Target, bacterial ribosome-binding factor A: MPSTRLERIQEQLVQEISDILRREVRDPRIGFVTITGAKVSPDLRHARIFVSVLGTPEEQEAALAGLASASRFIRAAVARRVDLRVVPELRFVRDVSVERGIRIHELLEEAKREQPPPVTEPEHESGDDPGGGRGPASGA

Starting nanobody, numbered sequentially along the chain: EVQLVESGGGLVQAGESLRLSCAASGSIGEITGMGWYRQPPGKQREGVAAIKSDGSLYYAESVKGRFAISKANAKNTVYLQMNSLRPEDTAVYYCKVLDRDSFYWGQGTQVTVSS

All structures and outcomes described here are computed predictions, and none has been measured in an experiment.

## Round 1: position 52

Problem: What happens on changing the binder's lysine 52 to aspartate, in CDR2?

Solution: The variant is far inferior by the score, so the starting design remains the baseline. Lys52 forms a salt bridge with target Glu59, whereas the variant cannot be placed reliably. Aspartate probably brings one negative charge up against another.

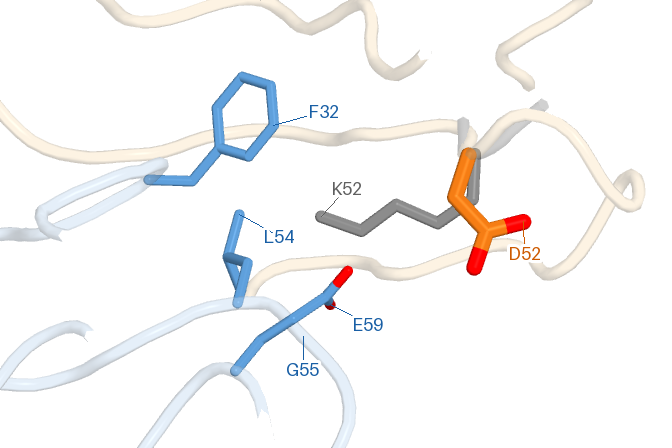
Lysine 52 to aspartate on the earlier pose, with the old side chain gray, the new one orange, and target Phe32, Leu54, Gly55 and Glu59 blue. Each close-up shows one of several predicted models, with close polar atoms joined by dashes; only those that persist from model to model count as bonds in the text.

## Round 2: positions 35 and 98

Problem: How does glycine 35 to lysine in CDR1 fare alongside leucine 98 to threonine in CDR3?

Solution: The pair is expected to reduce affinity sharply and is dropped. Gly35 grazes target Phe32, and Leu98 rests against target Gly31 and Phe32. The new pose is uncertain; crowding by lysine or lost hydrophobic packing could be responsible.

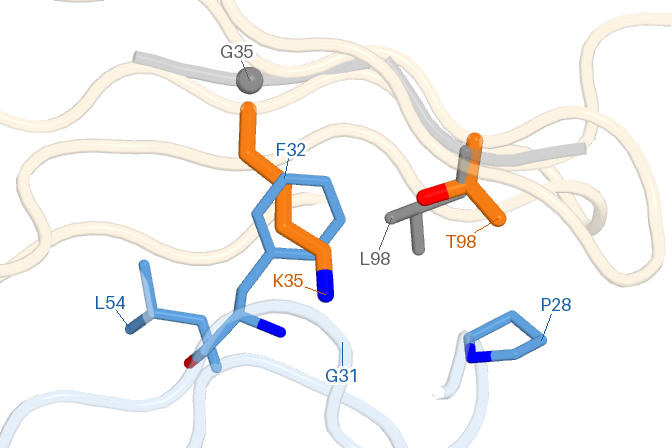
Glycine 35 to lysine and leucine 98 to threonine on the earlier pose, near target Gly31 and Phe32.

## Round 3: positions 52 and 98

Problem: What about lysine 52 to arginine with leucine 98 to asparagine?

Solution: By the score this is far inferior, and the baseline stands. No dependable pose emerges. Arginine keeps the positive charge that faces target Glu59, while asparagine makes the partner of target Phe32 polar. That casts suspicion on asparagine, although neither swap is isolated.

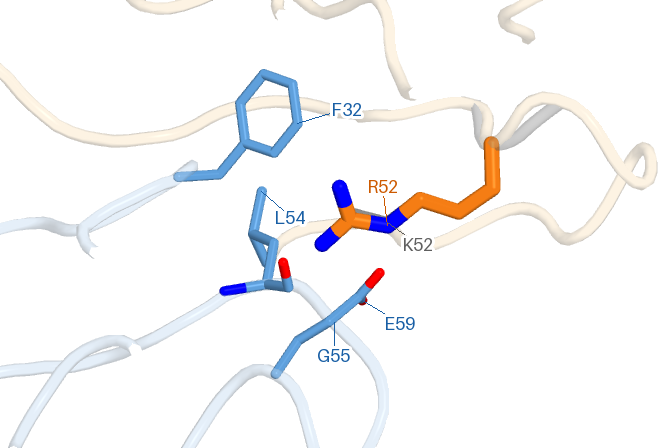
Lysine 52 to arginine on the earlier pose, with target Phe32, Leu54 and Glu59.

## Round 4: positions 50 and 103

Problem: What follows from alanine 50 to isoleucine in CDR2 plus phenylalanine 103 to aspartate in CDR3?

Solution: Greatly reduced affinity is expected, so neither is kept. Ala50 nestles against target Phe32 and Leu54, and Phe103 lies along target Val25, Arg26 and Asp27. The variant's placement is unresolved. Isoleucine may be too bulky, and aspartate may trade useful packing for repulsion by Asp27.

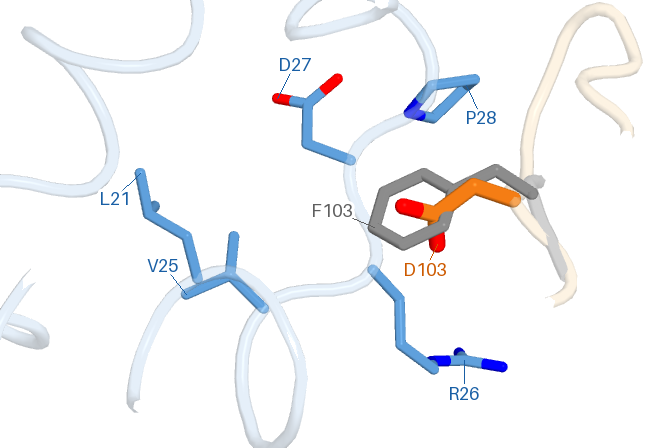
Phenylalanine 103 to aspartate on the earlier pose, beside target Val25, Arg26 and Asp27.

## Round 5: position 58

Problem: How does tyrosine 58 to serine, in CDR2, compare?

Solution: It is superior by the score and becomes the baseline. Tyrosine leans on target Leu54 and Gly55. In a shifted pose, serine keeps the Leu54 contact and hydrogen-bonds to the Gly55 backbone. The shorter side chain seems to position its hydroxyl better for this target loop.

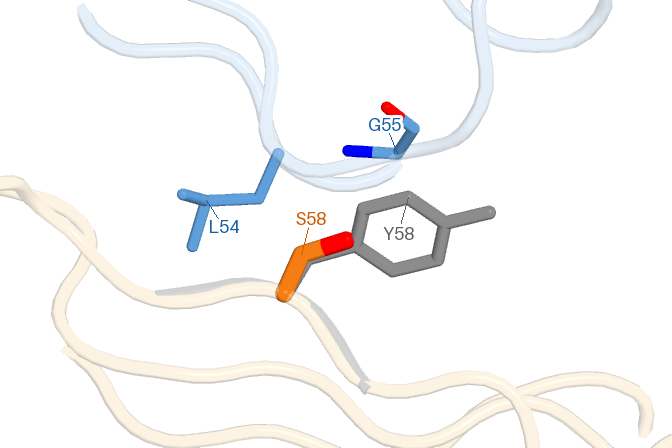
Tyrosine 58 to serine, with the old binder laid onto the new pose, beside target Leu54 and Gly55.

## Round 6: positions 96 and 103

Problem: What do lysine 96 to tyrosine and phenylalanine 103 to leucine do together in CDR3?

Solution: They are expected to reduce affinity greatly and are discarded. Lys96 hydrogen-bonds to the backbone of target Gly31 and presses on Phe32, while binder Phe103 now covers target Val25 and Arg26. The variant has no trustworthy pose, perhaps because a rigid ring cannot reproduce lysine's bond or because leucine fits less well.

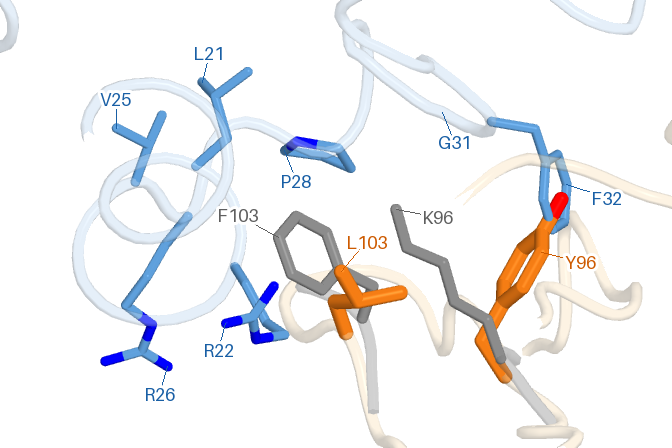
Lysine 96 to tyrosine and phenylalanine 103 to leucine on the earlier pose, with target Val25, Arg26, Gly31 and Phe32.

## Round 7: position 99

Problem: What is the effect of aspartate 99 to threonine, in CDR3?

Solution: The two designs are about level by the score, and aspartate stays. Although the pose moves, either residue only brushes target Pro28, suggesting that this charge matters little.

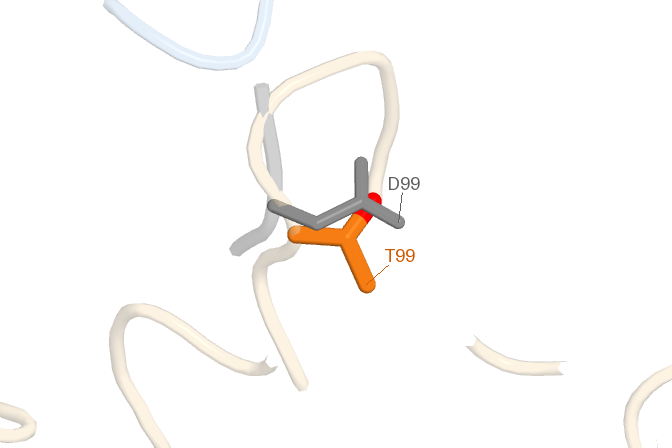
Aspartate 99 to threonine, with no target residue close enough to draw.

## Round 8: positions 34 and 59

Problem: How does the binder respond to methionine 34 to alanine in CDR1 and tyrosine 59 to lysine in CDR2?

Solution: The result is far inferior by the score and is set aside. Binder Met34 and Tyr59 merely skim target Phe32 and Leu54, respectively, so contacts do not explain why the pose becomes unreliable. Position 34 usually points into a nanobody's core, where alanine might leave a cavity.

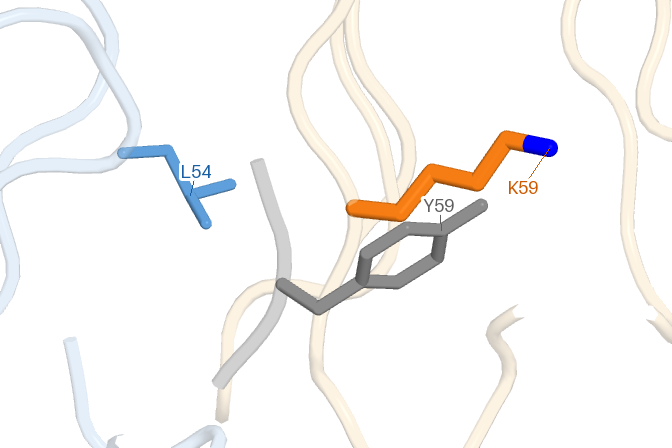
Tyrosine 59 to lysine, near target Leu54.

## Round 9: positions 52 and 102

Problem: What comes of lysine 52 to valine combined with serine 102 to leucine in CDR3?

Solution: Predicted affinity falls steeply, leaving the baseline unchanged. Valine cannot replace lysine's polar link to target Glu59, and leucine adds bulk where serine scarcely reaches target Arg26 and Pro28. Either could explain the lack of a convincing pose.

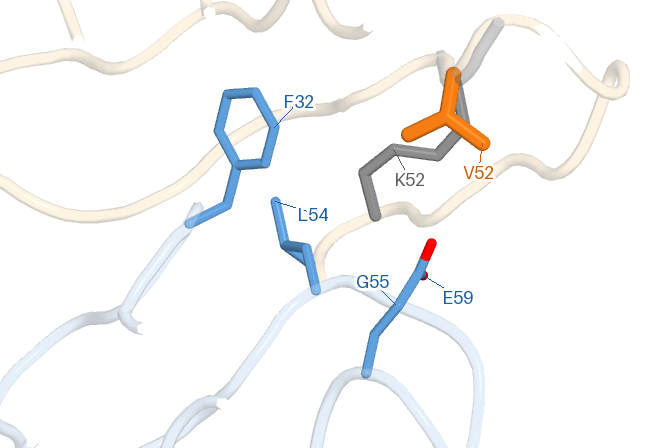
Lysine 52 to valine on the earlier pose, near target Phe32, Leu54 and Glu59.

## Round 10: positions 34 and 52

Problem: And methionine 34 to phenylalanine with lysine 52 to isoleucine?

Solution: Far inferior by the score, this pair is also dropped. Its placement is uncertain. Isoleucine offers target Glu59 no polar partner, and since Met34 hardly meets target Phe32, any harm from the new ring may arise within the binder.

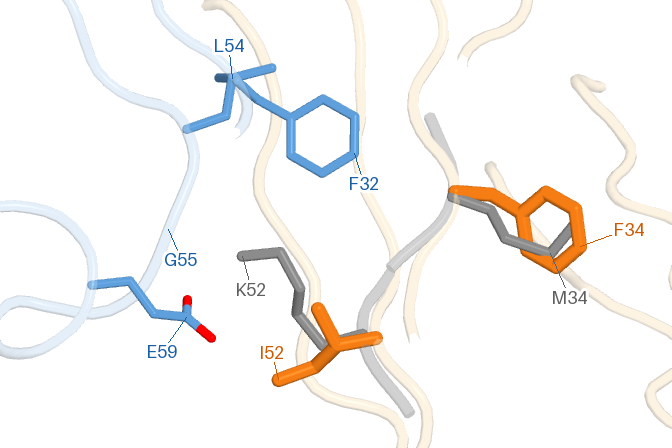
Methionine 34 to phenylalanine and lysine 52 to isoleucine on the earlier pose, with target Phe32 and Glu59.

## Round 11: position 56

Problem: Where does serine 56 to leucine, in CDR2, lead?

Solution: It is expected to reduce affinity markedly, so serine stays. The pose shifts, yet both residues make only glancing contact with target Thr56. The contacts leave this large loss unexplained.

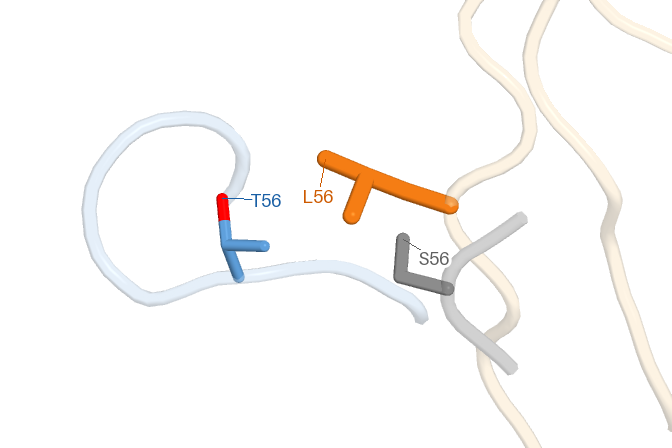
Serine 56 to leucine, beside target Thr56.

## Round 12: position 59

Problem: What does tyrosine 59 to valine do by itself?

Solution: Expected affinity is essentially unchanged, and the baseline is retained. Valine, like tyrosine, just grazes target Leu54, though the pose adjusts. The ring appears dispensable, so the loss in round 8 may stem from lysine specifically or from alanine at position 34.

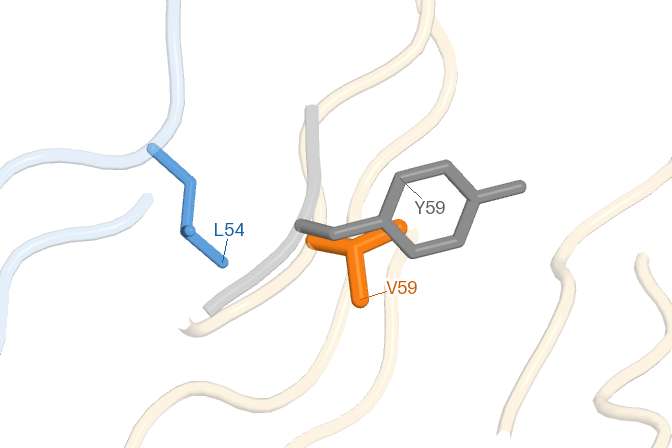
Tyrosine 59 to valine, next to target Leu54.

## Round 13: position 33

Problem: How does glycine 33 to tyrosine, in CDR1, turn out?

Solution: The swap is far inferior by the score and is not adopted. Glycine lightly touches target Phe32, and with tyrosine no credible pose is found. There may simply be no room for a large ring.

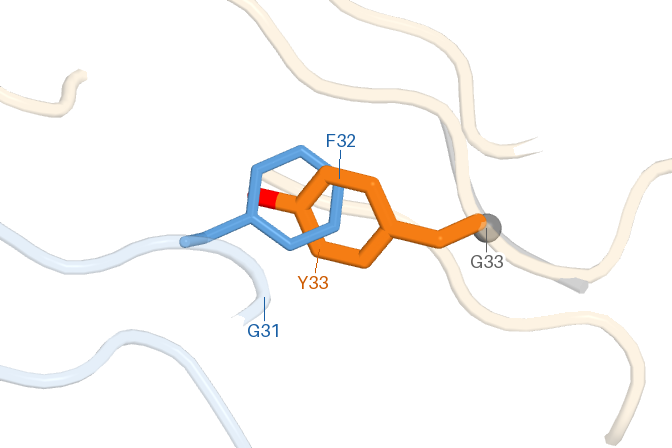
Glycine 33 to tyrosine on the earlier pose, beside target Gly31 and Phe32.

## Round 14: positions 101 and 103

Problem: What results from aspartate 101 to arginine and phenylalanine 103 to methionine, both in CDR3?

Solution: Together they are expected to enhance affinity, and both join Ser58 in the baseline. Where Phe103 covers target Val25 and Arg26, Met103 lies against target Arg26, Asp27, Pro28 and Ile30 in a shifted pose, adding a backbone-to-backbone hydrogen bond with Arg26. Binder position 101 remains at the fringe of target Arg26 and Pro28. Flexible methionine may follow this loop better, but the credit cannot be divided between the swaps.

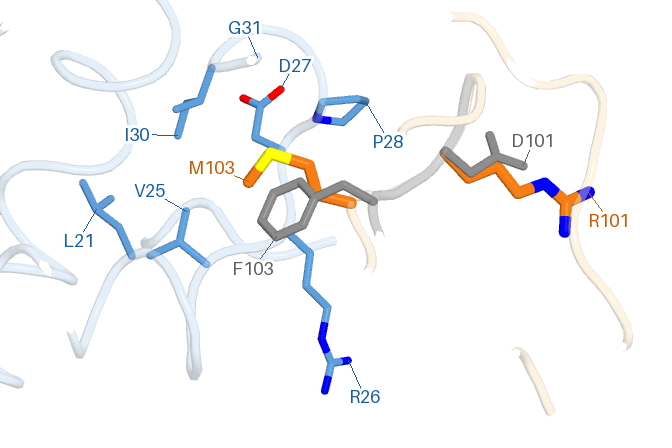
Aspartate 101 to arginine and phenylalanine 103 to methionine, with target Val25, Arg26, Asp27, Pro28 and Ile30.

## Round 15: position 52

Problem: How does lysine 52 to serine fare?

Solution: By the score it is superior, and it is carried forward. In the baseline, lysine contacts target Phe32 and forms the salt bridge with Glu59. Serine hydrogen-bonds to Glu59 instead, and binder Gln44 gains a contact with target Gln15. The position therefore seems to need a hydrogen-bond donor more than a positive charge. Aspartate, valine and isoleucine side chains supply none; arginine does, but is tested only alongside another swap.

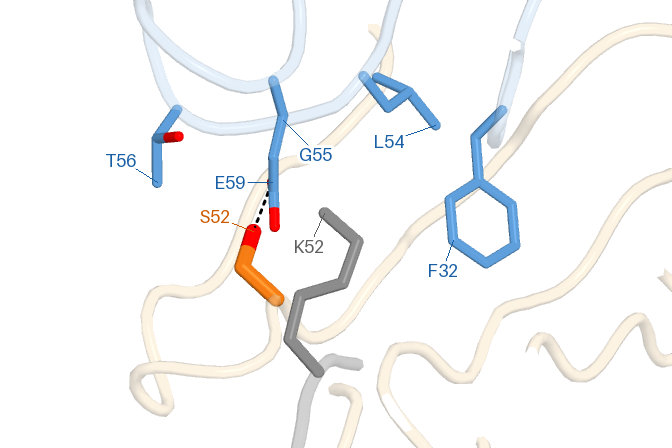
Lysine 52 to serine, with target Phe32, Leu54, Gly55, Thr56 and Glu59.

## What the target wants

The best design carries Ser52, Ser58, Arg101 and Met103. It is far superior to the start by the score, and its interface is predicted with confidence.

Final sequence: EVQLVESGGGLVQAGESLRLSCAASGSIGEITGMGWYRQPPGKQREGVAAISSDGSLSYAESVKGRFAISKANAKNTVYLQMNSLRPEDTAVYYCKVLDRRSMYWGQGTQVTVSS

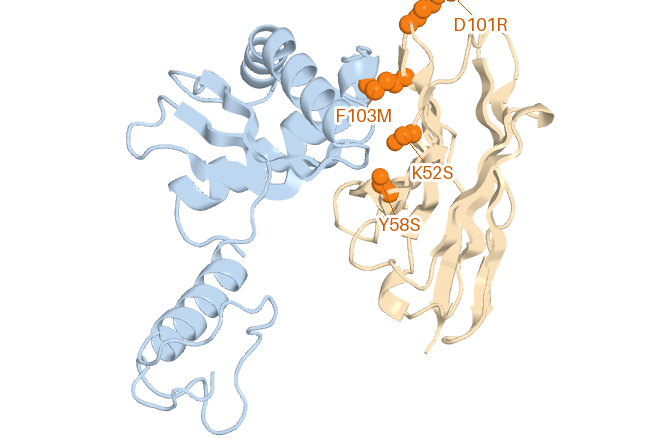
The final complex, with the target pale blue, the binder pale orange and side chains that differ from the start as orange spheres.

The predictions favor a binder that surrounds target Phe32 with Tyr37, small Ala50, hydrophobic Leu98 and the long chain of Lys96. Hydrogen bonds accompany this packing: binder Tyr37 and Lys96 reach the backbones of target Val33 and Gly31, respectively, and the backbone of binder Gly47 bonds to target Thr34. Framework Arg45 and Trp105 rest on target Arg22, despite the like charges of the arginines, though no round tests these positions.

In CDR2, the predictions prefer small polar side chains at 52 and 58, bonding to target Glu59 and the Gly55 backbone. In CDR3, they prefer flexible, hydrophobic Met103 along target Arg26 to Pro28, in the company of binder Arg101.

They disfavor bulk at binder positions 33 and 56, even where contact looks negligible, and negative charge at 52. Paired swaps suggest, less certainly, avoiding larger residues at 35, 50 and 102, hydrophobic ones at 52, polar ones at 98, aspartate at 103, and replacement of Met34 or Lys96.